Q: What surface of the target does this binder cover?

A: A helix and the neighboring strand and loops of bacterial 2-amino-4-hydroxy-6-hydroxymethyldihydropteridine pyrophosphokinase, where aspartates and asparagines border a hydrophobic patch. All structures and binding outcomes here are computed, not measured.

Q: Here is the target: MNEVLLLLGSNKGDRLNFLNLALDRIDQISLKTPVVSHIYESEPWGFNSKTWFLNMAVSIQTDLSPLDLLDRLLEIESDLGRTRDPQATGYESREIDIDIILFGEIVLEGERLVIPHPRAHLRKFVLLPMSDIASDYTFPGSGKNICELLKDCPDKSDVQLWR

And the starting 81-residue minibinder: SEEELLRRLEELAALLDNAIEKYAEGRSSPLRFLIFARFYYKELREVLEKMRGSKDPRVKEYKEKAEEYRKAIEKAERERR

Predicted starting complex, target first:
Amino acid sequence: MNEVLLLLGSNKGDRLNFLNLALDRIDQISLKTPVVSHIYESEPWGFNSKTWFLNMAVSIQTDLSPLDLLDRLLEIESDLGRTRDPQATGYESREIDIDIILFGEIVLEGERLVIPHPRAHLRKFVLLPMSDIASDYTFPGSGKNICELLKDCPDKSDVQLWR
Amino acid sequence: SEEELLRRLEELAALLDNAIEKYAEGRSSPLRFLIFARFYYKELREVLEKMRGSKDPRVKEYKEKAEEYRKAIEKAERERR
């Protein structure tokens, strides 16, 4: 049984409701009641986005392999998201994104999945919610816990508590 | 339209009922419950305010449910402390 830290995000539609719907599905995957962070709102980057992201960190317990968990999470994203426009050539906003940030103490560098998430330590919108629920969790390979990574994070973006 | 607002009240009440049930059954942490229940309750109150002049008897029913939701939220706030 491994503790897995997920990051949920939404920047399209009824953002909070999509987080809640995703949590309902994640309840069915986790062996124990998931632990959740507060929700944080982060400033959009790029001139084409007016809607701020809502992010929530979630801790689950699982016996699934990393790739089996990934398949389940991708299914949740697909079920909750809309069919993408096949004519779209750019990056689309999503109703829900679910990222695996940490999976126990596993280090994985695969084509479909990299654990720890390769840019989490650079992103305040990842580290701040994760610090709510796993401040002492050590990133494999870095020797730093989430609290230390947050203090050292170069990201100056505006990330604030959602009320 | 009034019917759109009634539909939204119904939807919000269903979301609140589900959140309360999960919390009462131990399937939701206090923080998870408070995050979503407060959010849905705030919108419920806003929709009810827009319908202040409505004569539809369902509006009265949703006002009564809103009081029940407020009490559930306040109880959870006390329990978390």
């Amino acid at each position: 049984m491994n503790e897995v830290l997920l990051l949920l995000g939404s920047n399209k539609g009824d953002r909070l409701n999509f987080l809640n719907l995703a949590l309902d599905r994640i309840d069915q995957i986790s062996l124990k009641t998931p632990v959740v962070s507060h929700i944080y709102e982060s400033e959009p980057w790029g001139f084409n986005s007016k809607t701020w992201f809502l992010n929530m960190a979630v801790s689950i317990q699982t016996d699934l392999s990393p790739l089996d968990l990934l398949d389940r999470l991708l299914e949740i994203e697909s079920d909750l998201g809309r069919t993408r426009d096949p004519q779209a050539t750019g990056y689309e906003s999503r109703e829900i994104d679910i990222d695996i940030i940490l999976f126990g103490e596993i280090v994985l560098e695969g084509e479909r999945l990299v654990i720890p998430h390769p840019r989490a330590h650079l992103r305040k919108f990842v580290l701040l919610p994760m610090s709510d629920i796993a401040s002492d969790y050590t990133f494999p390979g870095s020797g730093k816990n989430i609290c230390e990574l947050l203090k050292d994070c170069p990201d100056k973006s505006d990330v604030q508590l959602w009320r | 339209s009034e019917e759109e607002l009634l539909r939204r009240l119904e939807e919000l009440a269903a979301l609140l009922d589900n959140a309360i049930e999960k919390y009462a059954e131990g399937r939701s942490s206090p923080l998870r419950f408070l995050i979503f229940a407060r959010f849905y309750y705030k919108e419920l109150r806003e929709v009810l305010e827009k319908m202040r002049g409505s004569k539809d008897p369902r509006v009265k029913e949703y006002k009564e449910k809103a009081e029940e939701y407020r009490k559930a939220i306040e109880k959870a706030e006390r329990e978390r402390r």

Binder Arg32 touches target Leu23 and salt-bridges Asp24 and Asp27, while binder Tyr40 hydrogen-bonds to target Asn17 and Asn20. With Arg32→Gln and Tyr40→Leu, should we expect improvement?

A: No, expect a steep decline from the parent, meaning the best design so far. No reliable pose emerges, plausibly because glutamine lacks the charge and leucine the hydroxyl.

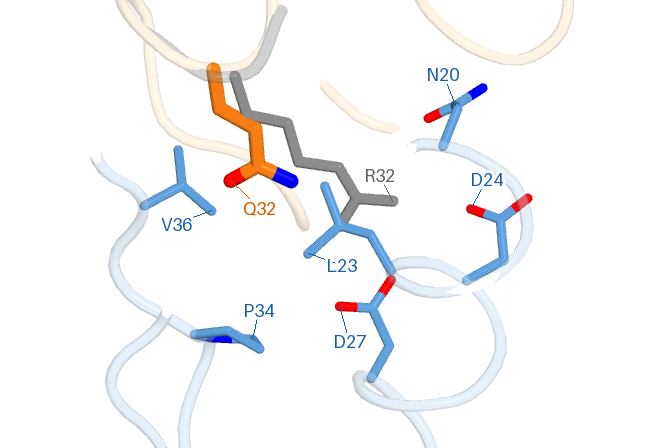
Arg32→Gln overlaid on the parent's pose, old side chain gray and new orange, with target residues including Leu23, Asp24 and Asp27 blue. Here and below, any dashes link polar atoms that lie close in one sampled model; the description keeps to bonds found in a majority of the models.

Q: Binder Arg8 salt-bridges target Asp14, and binder Leu31 rests against target His38. Do Arg8→Leu and Leu31→Gln damage the interface?

A: Yes, binding likely suffers. Gln31 touches target Val36 and hydrogen-bonds to His38, but Leu8 has no steady partner. Binder Arg32 gains hydrogen bonding to target Asn20 and loses Asp27. The lost salt bridges may outweigh the gains.

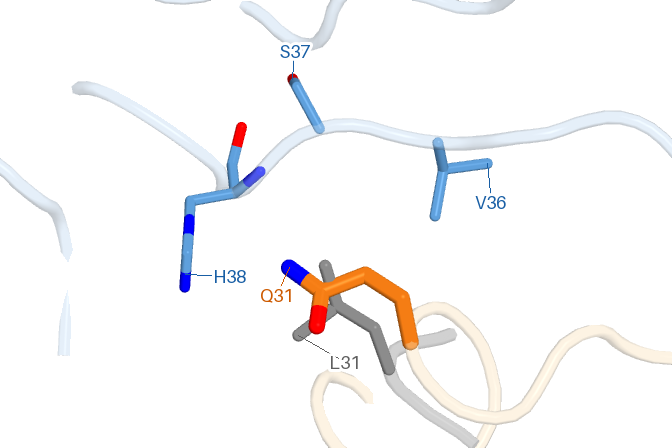
Leu31→Gln with target Val36, Ser37 and His38.

Q: Binder Phe36 nestles among target Leu16, Leu19, Asn20, Leu23, Ile39 and Met56; binder Glu46 has no steady contact. Do Phe36→Gln and Glu46→Arg strengthen or weaken binding?

A: They are predicted to weaken it greatly, leaving the pose uncertain. Polar glutamine probably suits that greasy patch poorly.

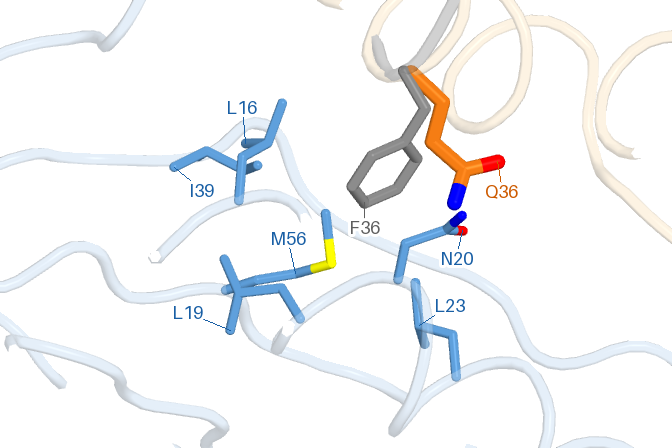
Phe36→Gln overlaid on the parent's pose, with target Leu16, Leu23 and Met56.

Q: Binder loop residue Arg27 grazes target Asp27 and Thr33. Would skipping Arg27→Ile, paired with Arg32→Asp at the salt-bridging position, mean missing a better binder?

A: No, predicted binding falls sharply, with no dependable pose. Target Asp24 and Asp27 would presumably repel the new aspartate.

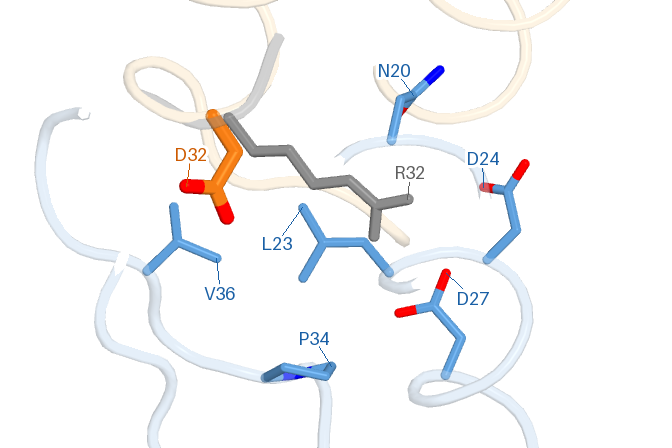
Arg32→Asp overlaid on the parent's pose, with target Asp24 and Asp27.

Q: Lys22, on the binder's first helix, also pairs with target Asp24 and Asp27. Lys22→Asn with Arg27→Ile: gain, loss, or wash?

A: A large predicted loss, with no clear placement. Both substitutions remove positive charge near those aspartates, which may explain it.

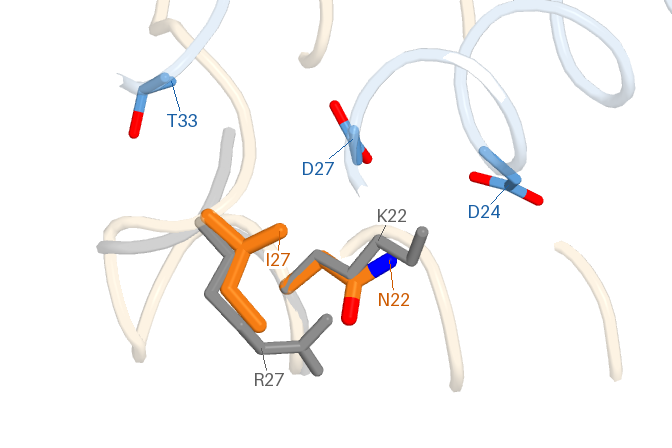
Lys22→Asn and Arg27→Ile overlaid on the parent's pose, with target Asp24, Asp27 and Thr33.

Q: Binder Ser29 brushes target Thr33 and Val36. What are Ser29→Ala and Arg32→Asn likely to do?

A: Likely diminish binding greatly. The pose is unresolved, perhaps because short, neutral asparagine cannot replace arginine's salt bridges.

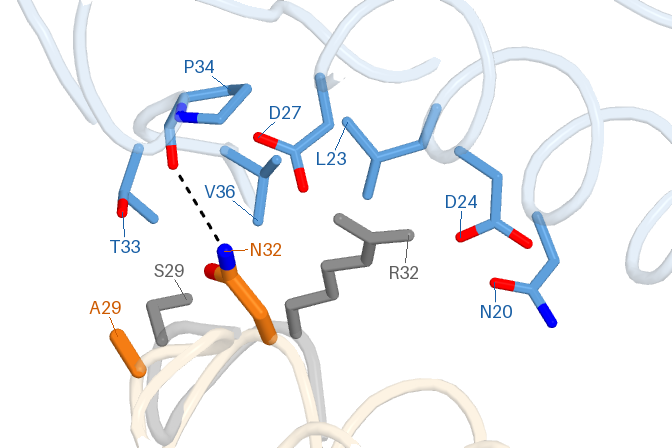
Arg32→Asn and Ser29→Ala with target Asp24, Asp27 and Thr33.

Q: Binder Leu31 and Ile35 lie against target His38 and Ile39, respectively. Should Leu31→Ser with Ile35→Tyr help?

A: No, expect a severe decline and no trustworthy pose. Serine may give up packing, or tyrosine may crowd its neighbors; this step cannot separate them.

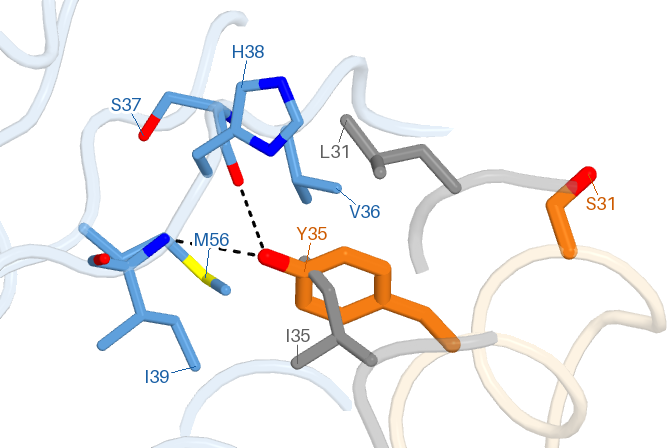
Ile35→Tyr and Leu31→Ser with target His38 and Ile39.

Q: Do Arg27→Leu and Arg32→His, replacing the arginines by target Asp27, harm the interface?

A: Yes, binding likely suffers badly, and the placement is uncertain. Histidine, shorter and mostly neutral, is probably a poor partner for aspartates.

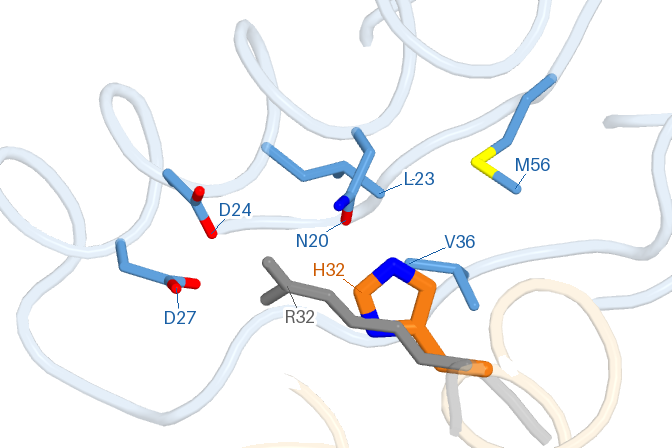
Arg32→His overlaid on the parent's pose, with target Asp24 and Asp27.

Q: Binder Ser28 skims target Thr33. Does Ser28→Ile, with Phe36→Leu in the hydrophobic patch, strengthen or weaken binding?

A: The pair is predicted to weaken it greatly, with no settled pose. Leucine is still hydrophobic, so the ring's size and shape may matter.

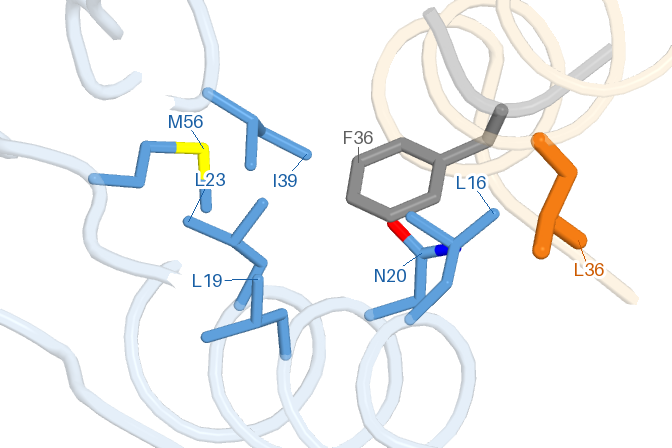
Phe36→Leu with target Leu16, Leu19 and Leu23.

Q: I'm tempted to drop Arg32→Ser with Phe36→Gln, where both original residues touch target Leu23. Would I miss a better binder?

A: No, expect far weaker binding. No convincing pose remains, probably because salt bridges and aromatic packing go together.

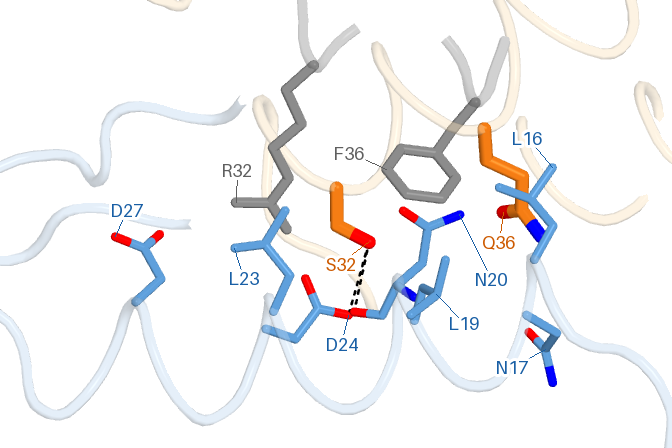
Phe36→Gln and Arg32→Ser with target Leu16, Leu23 and Asp24.

Q: Binder Asn18 lightly contacts target Asp24, a partner of binder Arg32. Quick check on Asn18→Lys with Arg32→Leu: gain, loss, or wash?

A: A heavy predicted loss, without a reliable pose. A nearby lysine apparently cannot make up for the arginine.

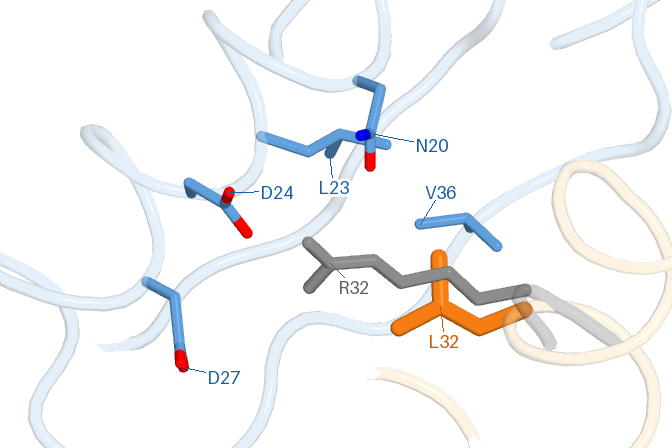
Arg32→Leu with target Leu23, Asp24 and Asp27.

Q: Binder Leu15 just reaches target Asn17. What is Leu15→Met likely to do alongside Phe36→Tyr in the hydrophobic patch?

A: Likely reduce binding sharply, leaving the pose in doubt. Burying tyrosine's hydroxyl may be costly, though methionine could contribute.

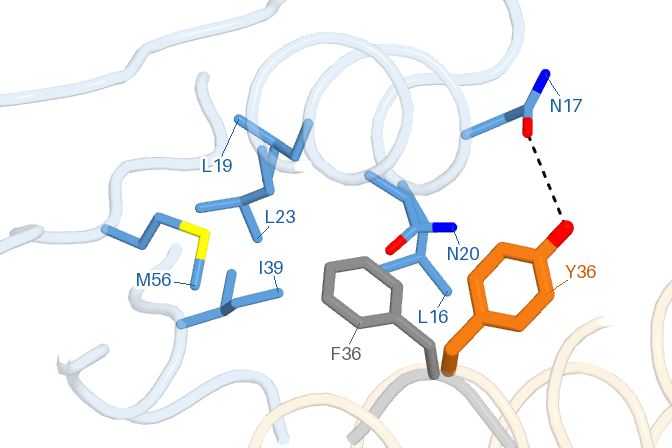
Phe36→Tyr with target Leu19, Ile39 and Met56.

Q: Lys42 and Glu43, on the binder's second helix, make no steady target contact. Should we expect improvement from Lys42→Phe with Glu43→Arg?

A: Yes, improvement is expected, and this becomes the parent. Arg43 salt-bridges target Asp14, Phe42 has no steady partner, and binder Gly26 gains a backbone hydrogen bond to target Thr33. The charge reversal plausibly helps, though neither substitution is tested alone.

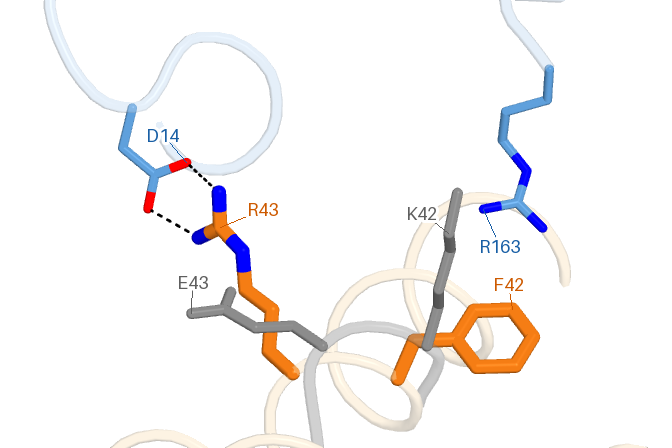
Glu43→Arg and Lys42→Phe with target Asp14 and Arg163.

Q: In this parent, Arg32 keeps its contacts and also touches target Val36. Do Arg27→Gly and Arg32→Lys damage the interface?

A: Yes, predicted binding suffers greatly, with no clear pose. Charge alone may not suffice at position 32, or glycine may loosen the loop.

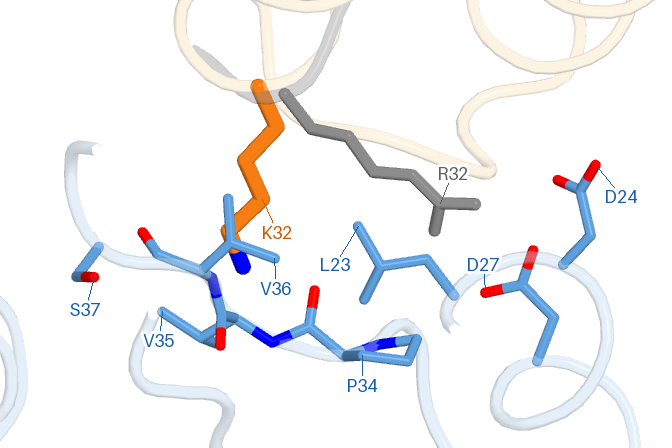
Arg32→Lys overlaid on the parent's pose, with target Asp24, Asp27 and Val36.

Q: Binder Arg27 still grazes target Asp27 and Thr33, and binder Leu31 meets target His38. Do Arg27→Trp and Leu31→Tyr strengthen or weaken binding?

A: They are predicted to weaken it severely. The binder cannot be placed reliably; perhaps bulky rings fit this edge poorly.

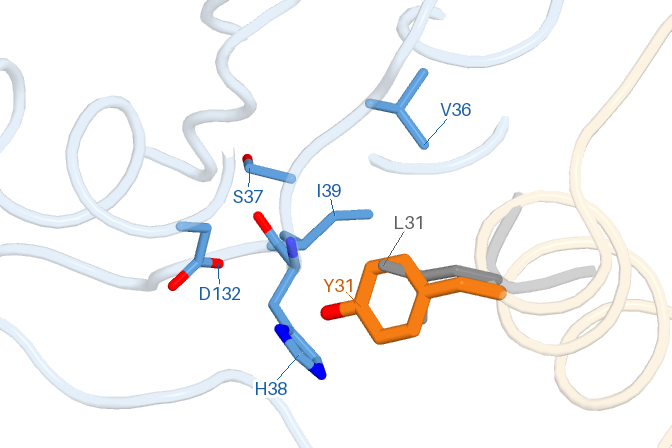
Leu31→Tyr overlaid on the parent's pose, with target Val36, Ser37 and His38.

Q: Binder Phe39 leans on target Leu16 and Asn17, and binder Arg80 brushes target His38. Would dropping Phe39→Tyr with Arg80→Glu mean missing a better binder?

A: Yes, predicted binding is far better, and this becomes the parent. Tyr39 packs against target Leu16 and Asp14 and hydrogen-bonds to the latter. Glu80 has no steady contact, and binder Arg32 loses target Val36. The hydroxyl probably adds a polar anchor while the ring keeps packing, though Glu80 may contribute.

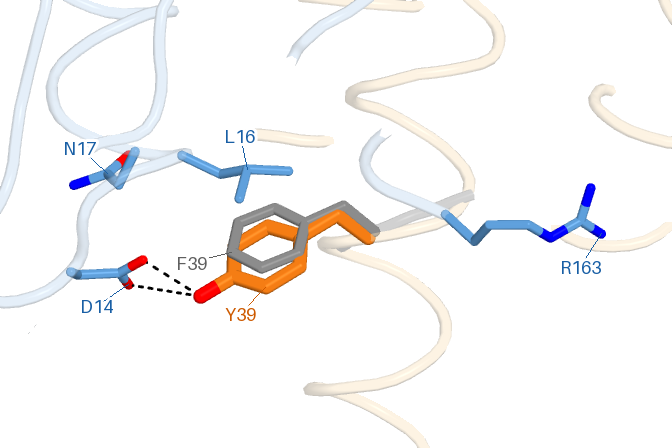
Phe39→Tyr with target Asp14, Leu16 and Asn17.

Q: What are Arg27→Lys and Arg32→Asn likely to do, with both arginines still beside target Asp27?

A: Likely diminish binding greatly, with no dependable pose. Keeping the loop's charge apparently cannot offset losing the salt bridges of binder Arg32.

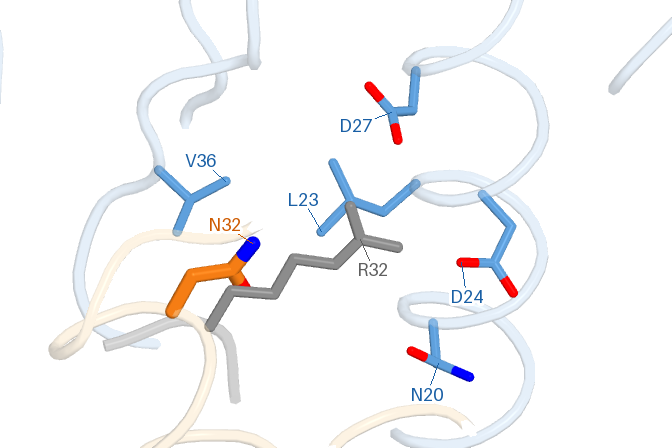
Arg32→Asn with target Leu23, Asp24 and Asp27.

Q: Which design comes out best overall?

A: The one carrying Phe39→Tyr, Lys42→Phe, Glu43→Arg and Arg80→Glu, with a confidently modeled interface and far better predicted binding than the start: SEEELLRRLEELAALLDNAIEKYAEGRSSPLRFLIFARYYYFRLREVLEKMRGSKDPRVKEYKEKAEEYRKAIEKAEREER

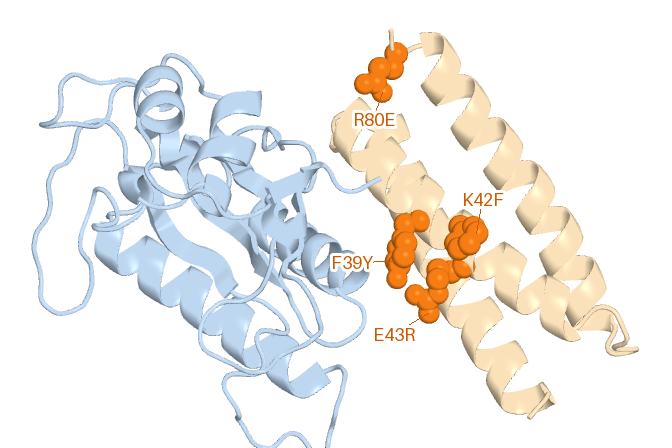
The final complex, target pale blue and binder pale orange, with side chains changed from the start as orange spheres.

Q: So what does this target want from a binder?

A: The predictions favor a hydrophobic center on the binder's second helix: Phe36 in the patch around target Leu19, Leu23 and Met56, supported by binder Leu31 and Ile35.

Around it, they favor positive charges facing aspartates: binder Arg32 at target Asp24 and Asp27, binder Lys22 at target Asp27, and binder Arg43 at target Asp14. Tyrosines combine packing with hydrogen bonding, binder Tyr39 at target Asp14 and binder Tyr40 at target Asn17 and Asn20.

They disfavor replacing binder Arg32 or Phe36, even conservatively, removing positive charge near the aspartates, and putting polar or bulky residues at binder positions 31 and 35. Because every step pairs substitutions, each single-position preference remains an inference.